The target was the CRISPR system Cms protein Csm2 from Thermococcus.

Target sequence: MGYNSFQGGGYSRNRGYQGQRQPPGNDKIEEIKRSAKNFFEWSAQERLQNAMELGKYLSHNLKTNQIRRVLEIARRIHLEIRRGKERDFVDDVVRMRYLLAYAVGKTTNRNQREALKNFYEILDQMLDVIMKPKDSEDLKPAEKFEIFYDFLQAVVAYHKFYGGVD

Starting minibinder: DDLDIDFENPEELRELAYELFLAFFSGDDEDLERLAKKLGLLNDDGEKSIDKVFKILVKLYDYEMKEKEEEEQ

Co-folded model of the target and the binder:
């Protein structure tokens, strides 16, 4: 009956712990954050792998409806582009960036806020690059947004694949 | 199309738009549906219109940025 006979648990504050030190999804998220400004240089395999890792991370941290909200905003812009109304496209991207940042600040649940912040920082870097053509041979902002939209759809799909609930 | 929402007249609409913003990003479907109906942000089928929701959130943001600019003067 000794509660004190179980001490130390399966973890240790000592170094030398080797076992399941597999990086949490947070480490992979930091890698994705660092590379997000190069999003349009990712290979198709990198896009898939990063969408998978981001979707997996979000499946543990955000509700389906929270992820879907971001996709709904992006879908609105996507439809405007498809209808030839891309004249206001850049303004809508700017508004999306500000709305996402504002939403992080208003989220009170700590775990959800951290996950939203990580998610939105990745997206914001991609959106920033969409607005800044490198040269005259670069993709147009609307073409870049369509690639971004496809990536976001993949993230949502993997969020569900990894058991994202709500 | 354009929403005829003027957040300076009346102020109650501004507060409802704020609540809509919070419900939208927190994933609170019940509040989002209730507030979208209160604000008339519905499509022809009577369901929540994401296009109208986005437009009102943008108008709320624009209003807040305009107020912030005036305070800094």
């Amino acid at each position: 009956m000794g509660y004190n006979s179980f001490q130390g648990g399966g973890y240790s504050r000592n170094r030398g712990y080797q076992g399941q030190r597999q990086p949490p999804g947070n480490d992979k998220i930091e890698e994705i954050k660092r590379s997000a400004k190069n999003f349009f240089e990712w290979s198709a395999q990198e896009r898939l792998q990063n969408a998978m890792e981001l979707g997996k991370y979000l499946s543990h941290n955000l509700k389906t409806n929270q992820i879907r909200r971001v996709l709904e905003i992006a879908r609105r812009i996507h439809l405007e582009i498809r209808r030839g109304k891309e004249r206001d496209f850049v303004d809508d991207v700017v508004r999306m960036r500000y709305l996402l940042a504002y939403a992080v600040g208003k989220t009170t649940n700590r775990n959800q806020r951290e996950a939203l912040k990580n998610f939105y920082e990745i997206l914001d870097q991609m959106l920033d690059v969409i607005m800044k053509p490198k040269d005259s041979e670069d993709l147009k902002p609307a073409e870049k947004f369509e690639i971004f939209y496809d990536f976001l759809q993949a993230v949502v799909a993997y969020h569900k694949f990894y058991g994202g609930v709500d | 199309d354009d929403l005829d929402i003027d957040f300076e007249n009346p102020e109650e609409l501004r507060e409802l738009a704020y609540e809509l913003f919070l419900a939208f990003f927190s994933g609170d479907d019940e509040d989002l549906e209730r507030l979208a109906k209160k604000l008339g942000l519905l499509n022809d089928d009577g369901e929540k219109s994401i296009d109208k929701v986005f437009k009102i959130l943008v108008k709320l943001y624009d209003y807040e940025m305009k107020e912030k600019e005036e305070e800094e003067q």

All structures and binding effects below were predicted by computer, not measured.

## Round 1

D51W/K55L/V58A/D62P made predicted binding weaker. In the binder's third helix, Asp51 and Asp62 had formed salt bridges with target Arg76 and Arg95, and Val58 had rested against Arg95. The variant could not be placed reliably. Losing those contacts and putting proline in a helix may have outweighed removing Lys55's positive charge beside target Arg76.

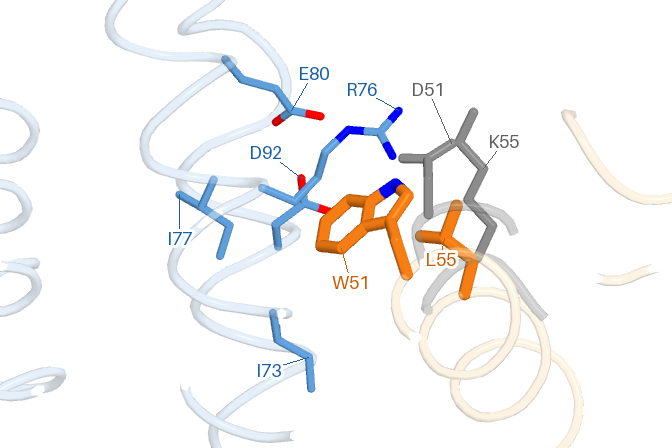
D51W/K55L near target Arg76 and Glu80, with old side chains gray, new ones orange and target residues blue. These views use one predicted model apiece and draw its polar contacts as dashes; only those that persist from model to model count as bonds in the text.

## Round 2

After F24H/I50E/Y61H/E64Q, the predicted affinity was far lower, and the binding mode was uncertain. Binder Phe24 had lain against target Arg69 and Ile73, Ile50 against Glu72, and Tyr61 against Tyr98, while Glu64 had hydrogen-bonded to target Tyr102. The variant traded hydrophobic surface for polar groups and probably brought an acid beside target Glu72.

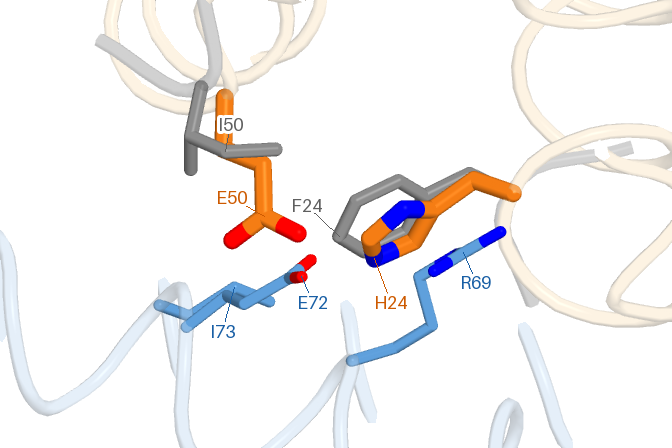
F24H/I50E laid onto the earlier design's pose, with target Arg69, Glu72 and Ile73.

## Round 3

The F24L variant was dropped, with far worse modelled binding and no dependable pose. Phe24, in the binder's first helix, had covered target Arg69 and Ile73 and hydrogen-bonded to Arg69 through its backbone. Leucine retains that backbone and is also hydrophobic, so the loss suggested that the ring's size and flat shape mattered.

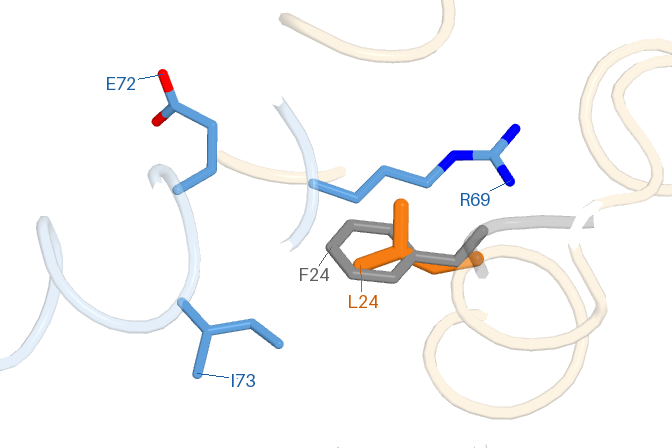
F24L with target Arg69, Glu72 and Ile73.

## Round 4

F21R/F24Y/F25L/Y61S made predicted binding much weaker and left the pose unresolved. Binder Phe21 had contacted target Leu99, Tyr102, Ala103 and Lys106, and Phe25 had met target Ile73, Leu99 and Ala103. Arginine brought positive charge to a largely nonpolar patch beside a lysine, but with four aromatic positions altered, no single cause could be assigned.

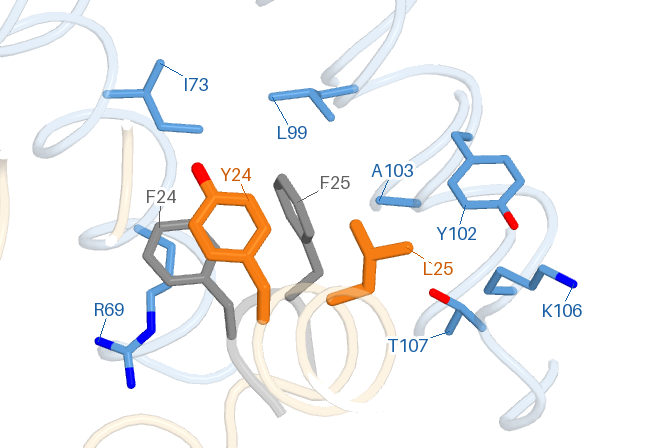
F24Y/F25L laid onto the earlier design's pose, with target Arg69, Ile73, Leu99 and Ala103.

## Round 5

After F54E/L57I, the computed affinity was far lower, with no reliable placement. In the binder's third helix, Phe54 had spanned target Ile73, Arg76 and Leu99, and Leu57 had also leaned on Leu99. Glutamate could in principle pair with the arginine, but would cover the hydrophobic residues poorly. Isoleucine's branching may also have cost something.

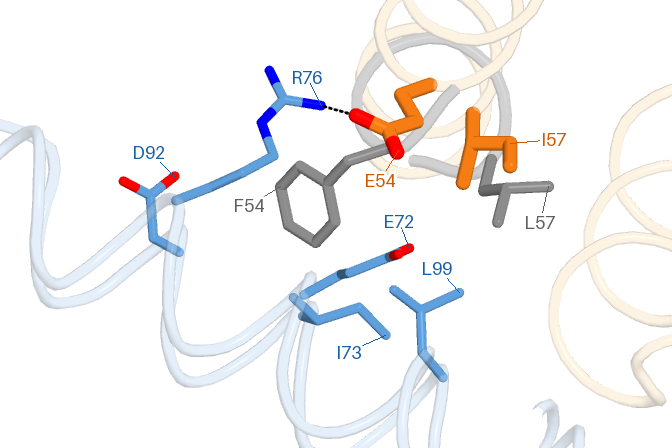
F54E/L57I with target Ile73, Arg76 and Leu99.

## Round 6

The F25I/F54N/K55A/E64L variant was set aside, as it was predicted to bind far worse and had no clear pose. It removed the binder's Phe25 and Phe54 rings, which shared target Ile73 and Leu99, along with Glu64's hydrogen bond to target Tyr102. Any relief from removing Lys55's charge was apparently too small to compensate.

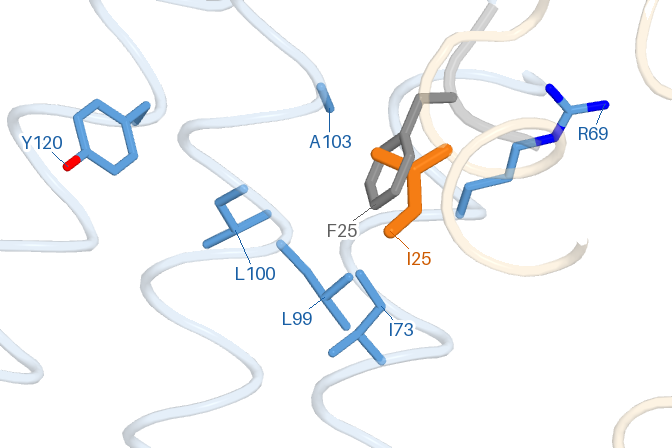
F25I with target Ile73, Leu99 and Ala103.

## Round 7

F25Y made modelled binding much weaker, and the variant could not be positioned with confidence. Binder Phe25 had nestled among target Ile73, Leu99 and Ala103. Tyrosine adds only a hydroxyl, so this site probably lacked the room or the polar partner for it. Aromatic character alone was not enough.

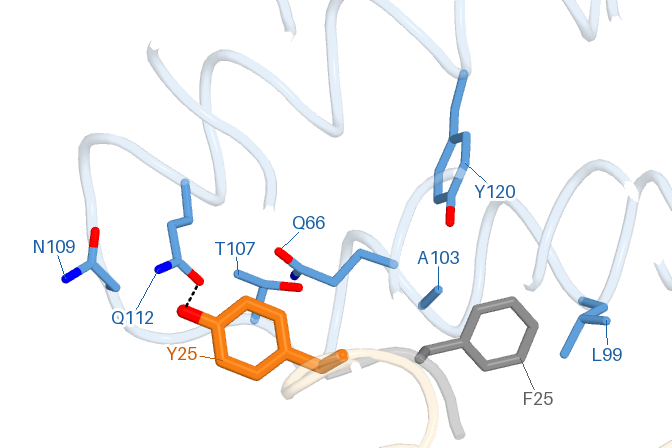
F25Y with target Gln66, Leu99, Ala103 and Tyr120.

## Round 8

After G27Y, the predicted affinity was far lower and the pose uncertain. Gly27, in the loop following the binder's first helix, had only grazed target Lys63, Asn65, Gln66 and Arg69. Such light contacts did not explain the loss. A bulky ring may have crowded the target, or the turn may have needed glycine's flexibility.

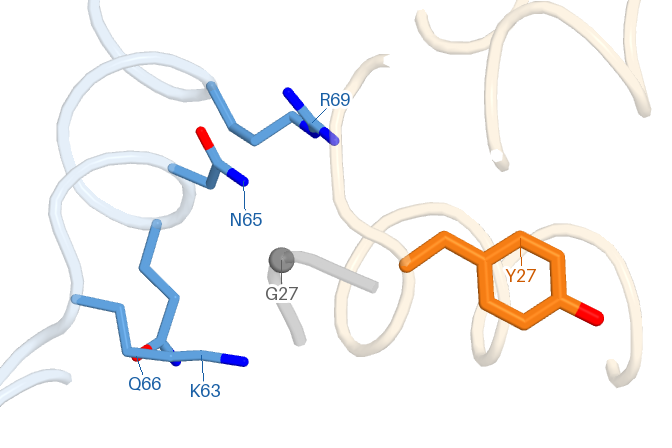
G27Y laid onto the earlier design's pose, with target Lys63, Asn65, Gln66 and Arg69.

## Round 9

The L22A/F24M/D51S/K55R variant was dropped for far worse computed binding, without a trustworthy pose. It shortened binder Leu22, which had lain along target Lys106, and gave up both the Phe24 ring and Asp51's salt bridge to target Arg76. Position 55 stayed positive near that arginine. Any of these could have contributed.

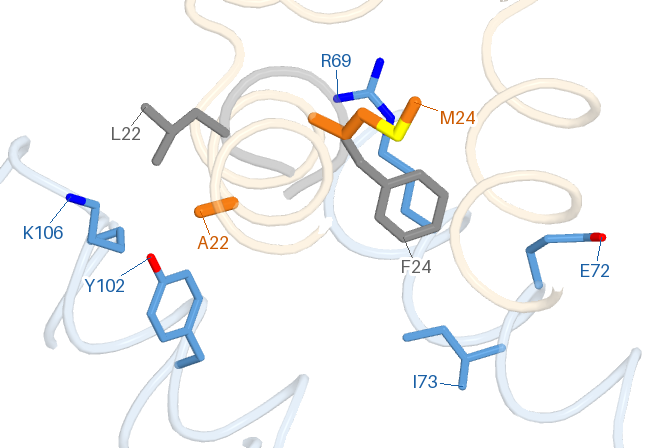
F24M/L22A with target Arg69, Ile73 and Lys106.

## Round 10

Y61H made predicted binding much weaker, leaving no well-defined complex. Tyr61, in the binder's third helix, had rested against target Tyr98. Histidine's smaller, more polar ring probably covered that aromatic surface less well. This substitution alone could have accounted for the loss in round 2.

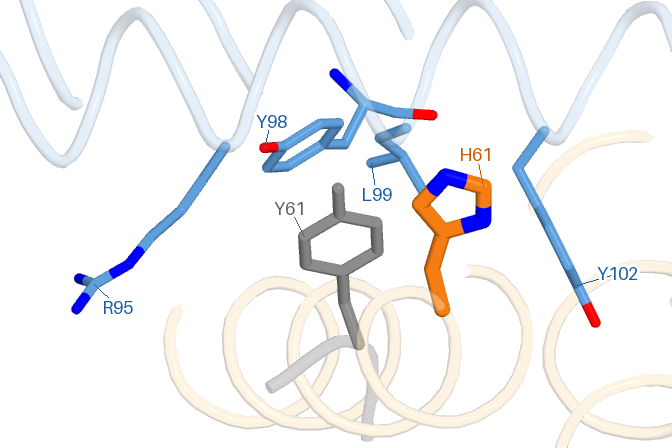
Y61H with target Arg95, Tyr98, Leu99 and Tyr102.

## Round 11

After Y18N/D62E, the predicted affinity was higher, and the variant became the working design. In the binder's first helix, Tyr18 had lain against target Tyr102, whereas Asn18 hydrogen-bonded to target Lys106. Binder Glu62 lost Asp62's salt bridge to target Arg95 and held no steady contact. The new hydrogen bond was a plausible source of the gain, though neither substitution was tested alone.

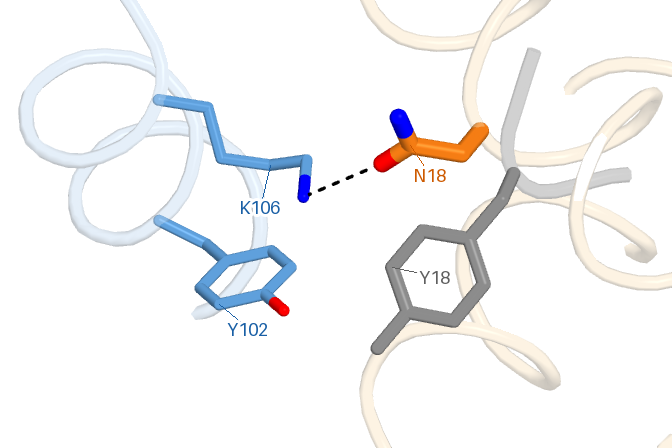
Y18N with target Tyr102 and Lys106.

## Round 12

The L32Y variant was kept, as it was modelled to bind better, and became the working design. Leu32, in the binder's second helix, had only brushed target Arg69, but Tyr32 settled against it. An aromatic face suits arginine's flat, charged tip, and the longer reach probably helped enclose a residue already held by binder Phe24 and Asp29.

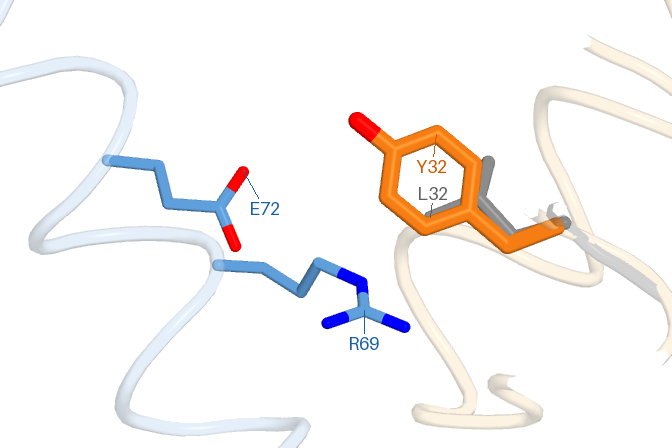
L32Y with target Arg69 and Glu72.

## Round 13

F24H/I50Q/F54M/E64L made predicted binding much weaker, with no credible placement. In the working design, binder Phe54 also reached target Arg95, and Glu64 formed a salt bridge with target Lys106. Leucine could not supply that charge, and glutamine made position 50 polar. Losing the Phe24 and Phe54 rings around target Ile73 was another likely cost.

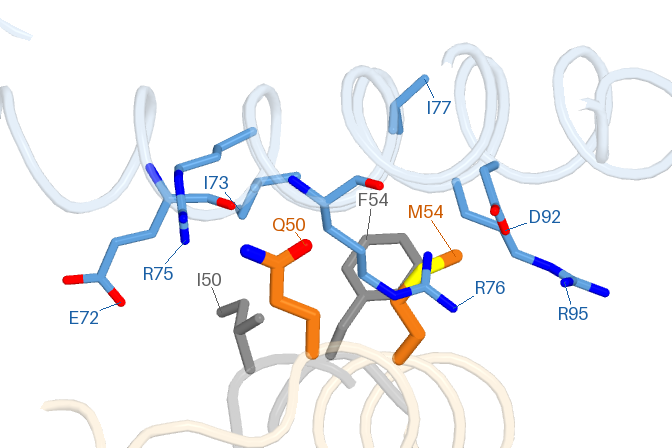
F54M/I50Q laid onto the earlier design's pose, with target Glu72, Ile73, Arg76 and Arg95.

## Round 14

After I50M, the computed affinity was about the same, so Ile50 stayed. At the start of the binder's third helix, isoleucine had contacted target Glu72, and methionine extended to Ile73 and Arg76 as well. The wider reach brought no clear gain, perhaps because fixing a flexible side chain in place offset the added contact.

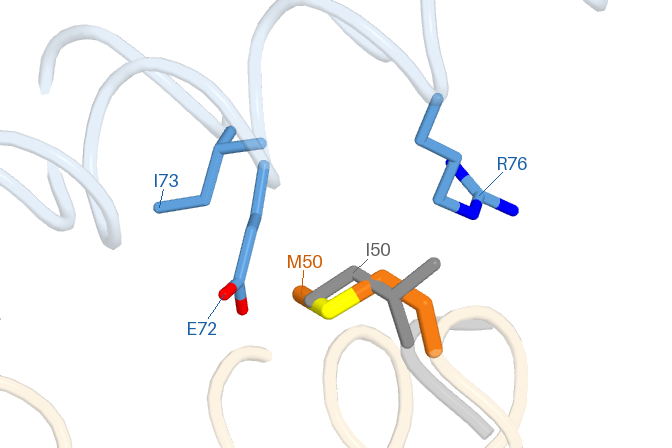
I50M with target Glu72, Ile73 and Arg76.

## Round 15

The D28I/Y32S/F54A/L57Y variant was discarded, with far worse predicted binding and an unresolved pose. Binder loop residue Asp28 had only skimmed target Lys63 and Arg69. The likelier costs were stripping Tyr32 from target Arg69 and removing the Phe54 ring. A larger side chain at binder position 57, beside target Leu99, did not rescue the design.

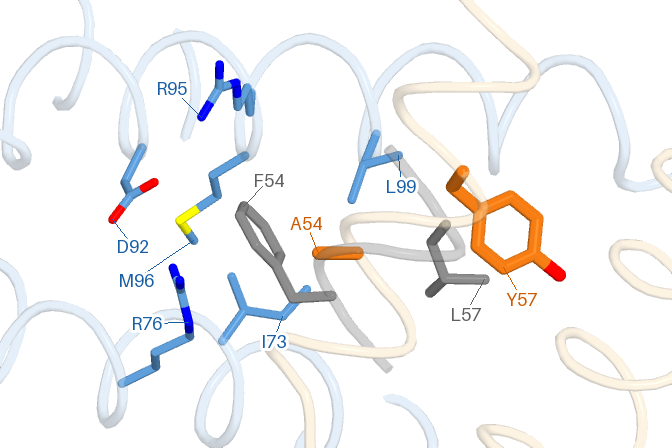
F54A/L57Y laid onto the earlier design's pose, with target Ile73, Arg76, Arg95 and Leu99.

## Round 16

F24L/F25L/D29N/Y32H made modelled binding much weaker and the pose unreliable. Binder Phe24, Asp29 and Tyr32 had all engaged target Arg69, with Asp29 forming a salt bridge to it and a hydrogen bond to target Asn65. Asparagine removed that charge, and leucine shrank Phe25's hydrophobic surface. Since F24L had already been costly alone, the others' effects remained unclear.

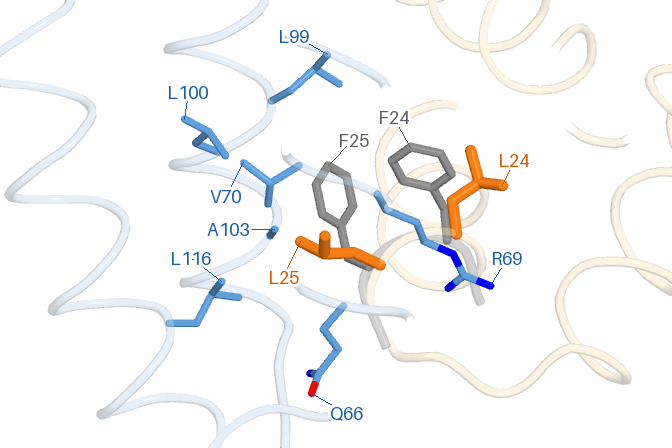
F25L/F24L with target Gln66, Arg69, Leu99 and Ala103.

## Round 17

After L22R/D28A/D51E/F54S, the predicted affinity was far lower, with no convincing pose. Arginine replaced binder Leu22 next to target Lys106, inviting repulsion. Glu51 retained the charge that had paired with target Arg76, though with a longer reach. Serine could not replace Phe54's broad hydrophobic contact, which was probably a major cost.

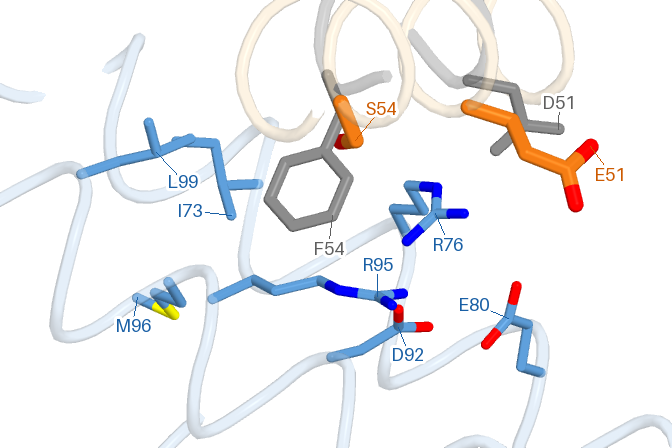
F54S/D51E laid onto the earlier design's pose, with target Ile73, Arg76, Arg95 and Leu99.

## Round 18

The N18E/S26A/S49D/L60Y variant was kept for better computed binding and became the working design. Binder Glu18 turned the hydrogen bond with target Lys106 into a salt bridge, and Ala26 preserved the backbone hydrogen bond to target Lys63.

Binder position 49 still made no steady contact, although neighboring Ile50 now reached target Arg76. Tyr60 lightly touched target Tyr102 and Lys106, where Leu60 had made no lasting contact. Charge pairing was an attractive explanation, but no substitution was isolated.

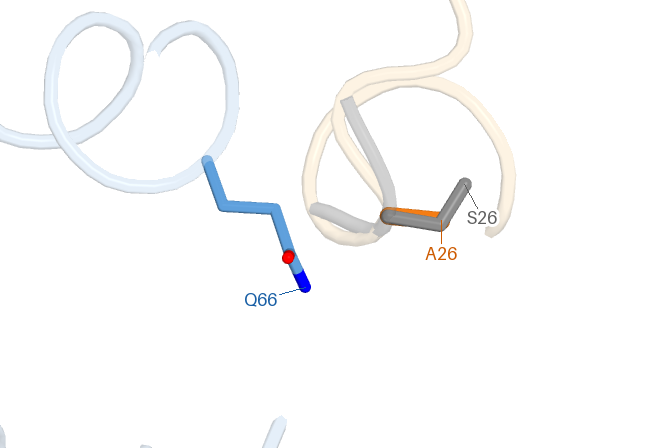
S26A with target Gln66.

## Round 19

F24Y/Y32M/Y60Q/E62I made predicted binding much weaker, and the complex was poorly defined. Binder Tyr60 and Glu62 had been marginal, the latter just reaching target Tyr98. The likelier causes lay around target Arg69, where binder Phe24 gained a hydroxyl and Tyr32 lost its ring.

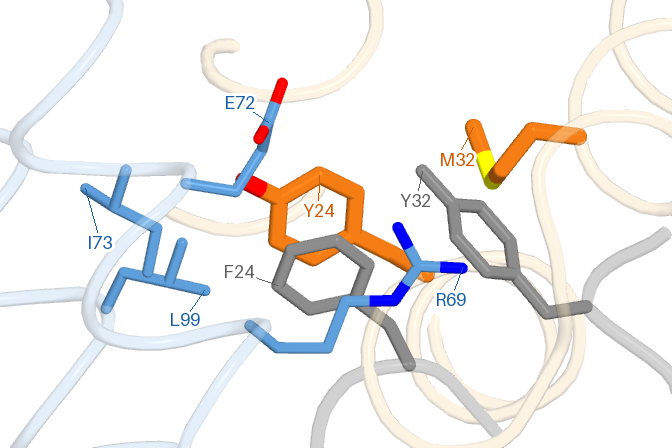
F24Y/Y32M with target Arg69, Glu72, Ile73 and Leu99.

## The resulting design

The best design came from round 18 and differed from the start by Y18E/S26A/L32Y/S49D/L60Y/D62E. It was predicted to bind far better than the starting minibinder, with a confidently modelled interface.

Final sequence: DDLDIDFENPEELRELAEELFLAFFAGDDEDYERLAKKLGLLNDDGEKDIDKVFKILVKYYEYEMKEKEEEEQ

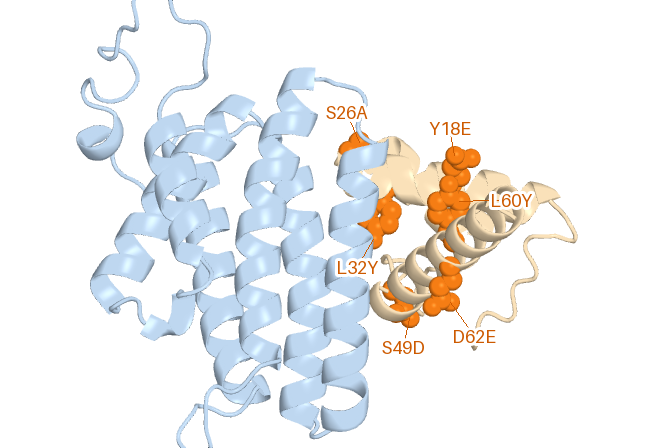
The whole final complex, with the target pale blue, the binder pale orange and side chains that differ from the start as orange spheres.

## What the predictions favor

The predictions favored an aromatic core over target Ile73, Leu99 and Ala103 and the neighboring Tyr98 and Tyr102. Single substitutions supported phenylalanine at binder positions 24 and 25 and tyrosine at 61. Binder Phe21 and Phe54 also lay in this core, flanked by Leu22, Leu57 and Val58, but were changed only in combinations, all with weaker predicted binding. Position 50 accepted isoleucine or methionine.

Around that core, the favored design met the target's basic residues with acids and rings. Binder Asp29 and Tyr32 engaged Arg69, Asp51 paired with Arg76, and Glu18 paired with Lys106. Binder Glu64 hydrogen-bonded to target Tyr102, while the salt bridge from position 62 to target Arg95 was dispensable.

The predictions argued against shrinking the core rings or making them more polar, even by a hydroxyl at binder position 25, and against bulk at Gly27. Less directly, they discouraged new positive charge near target Lys106. The modelled gains came from changes at the rim, with the aromatic core left intact.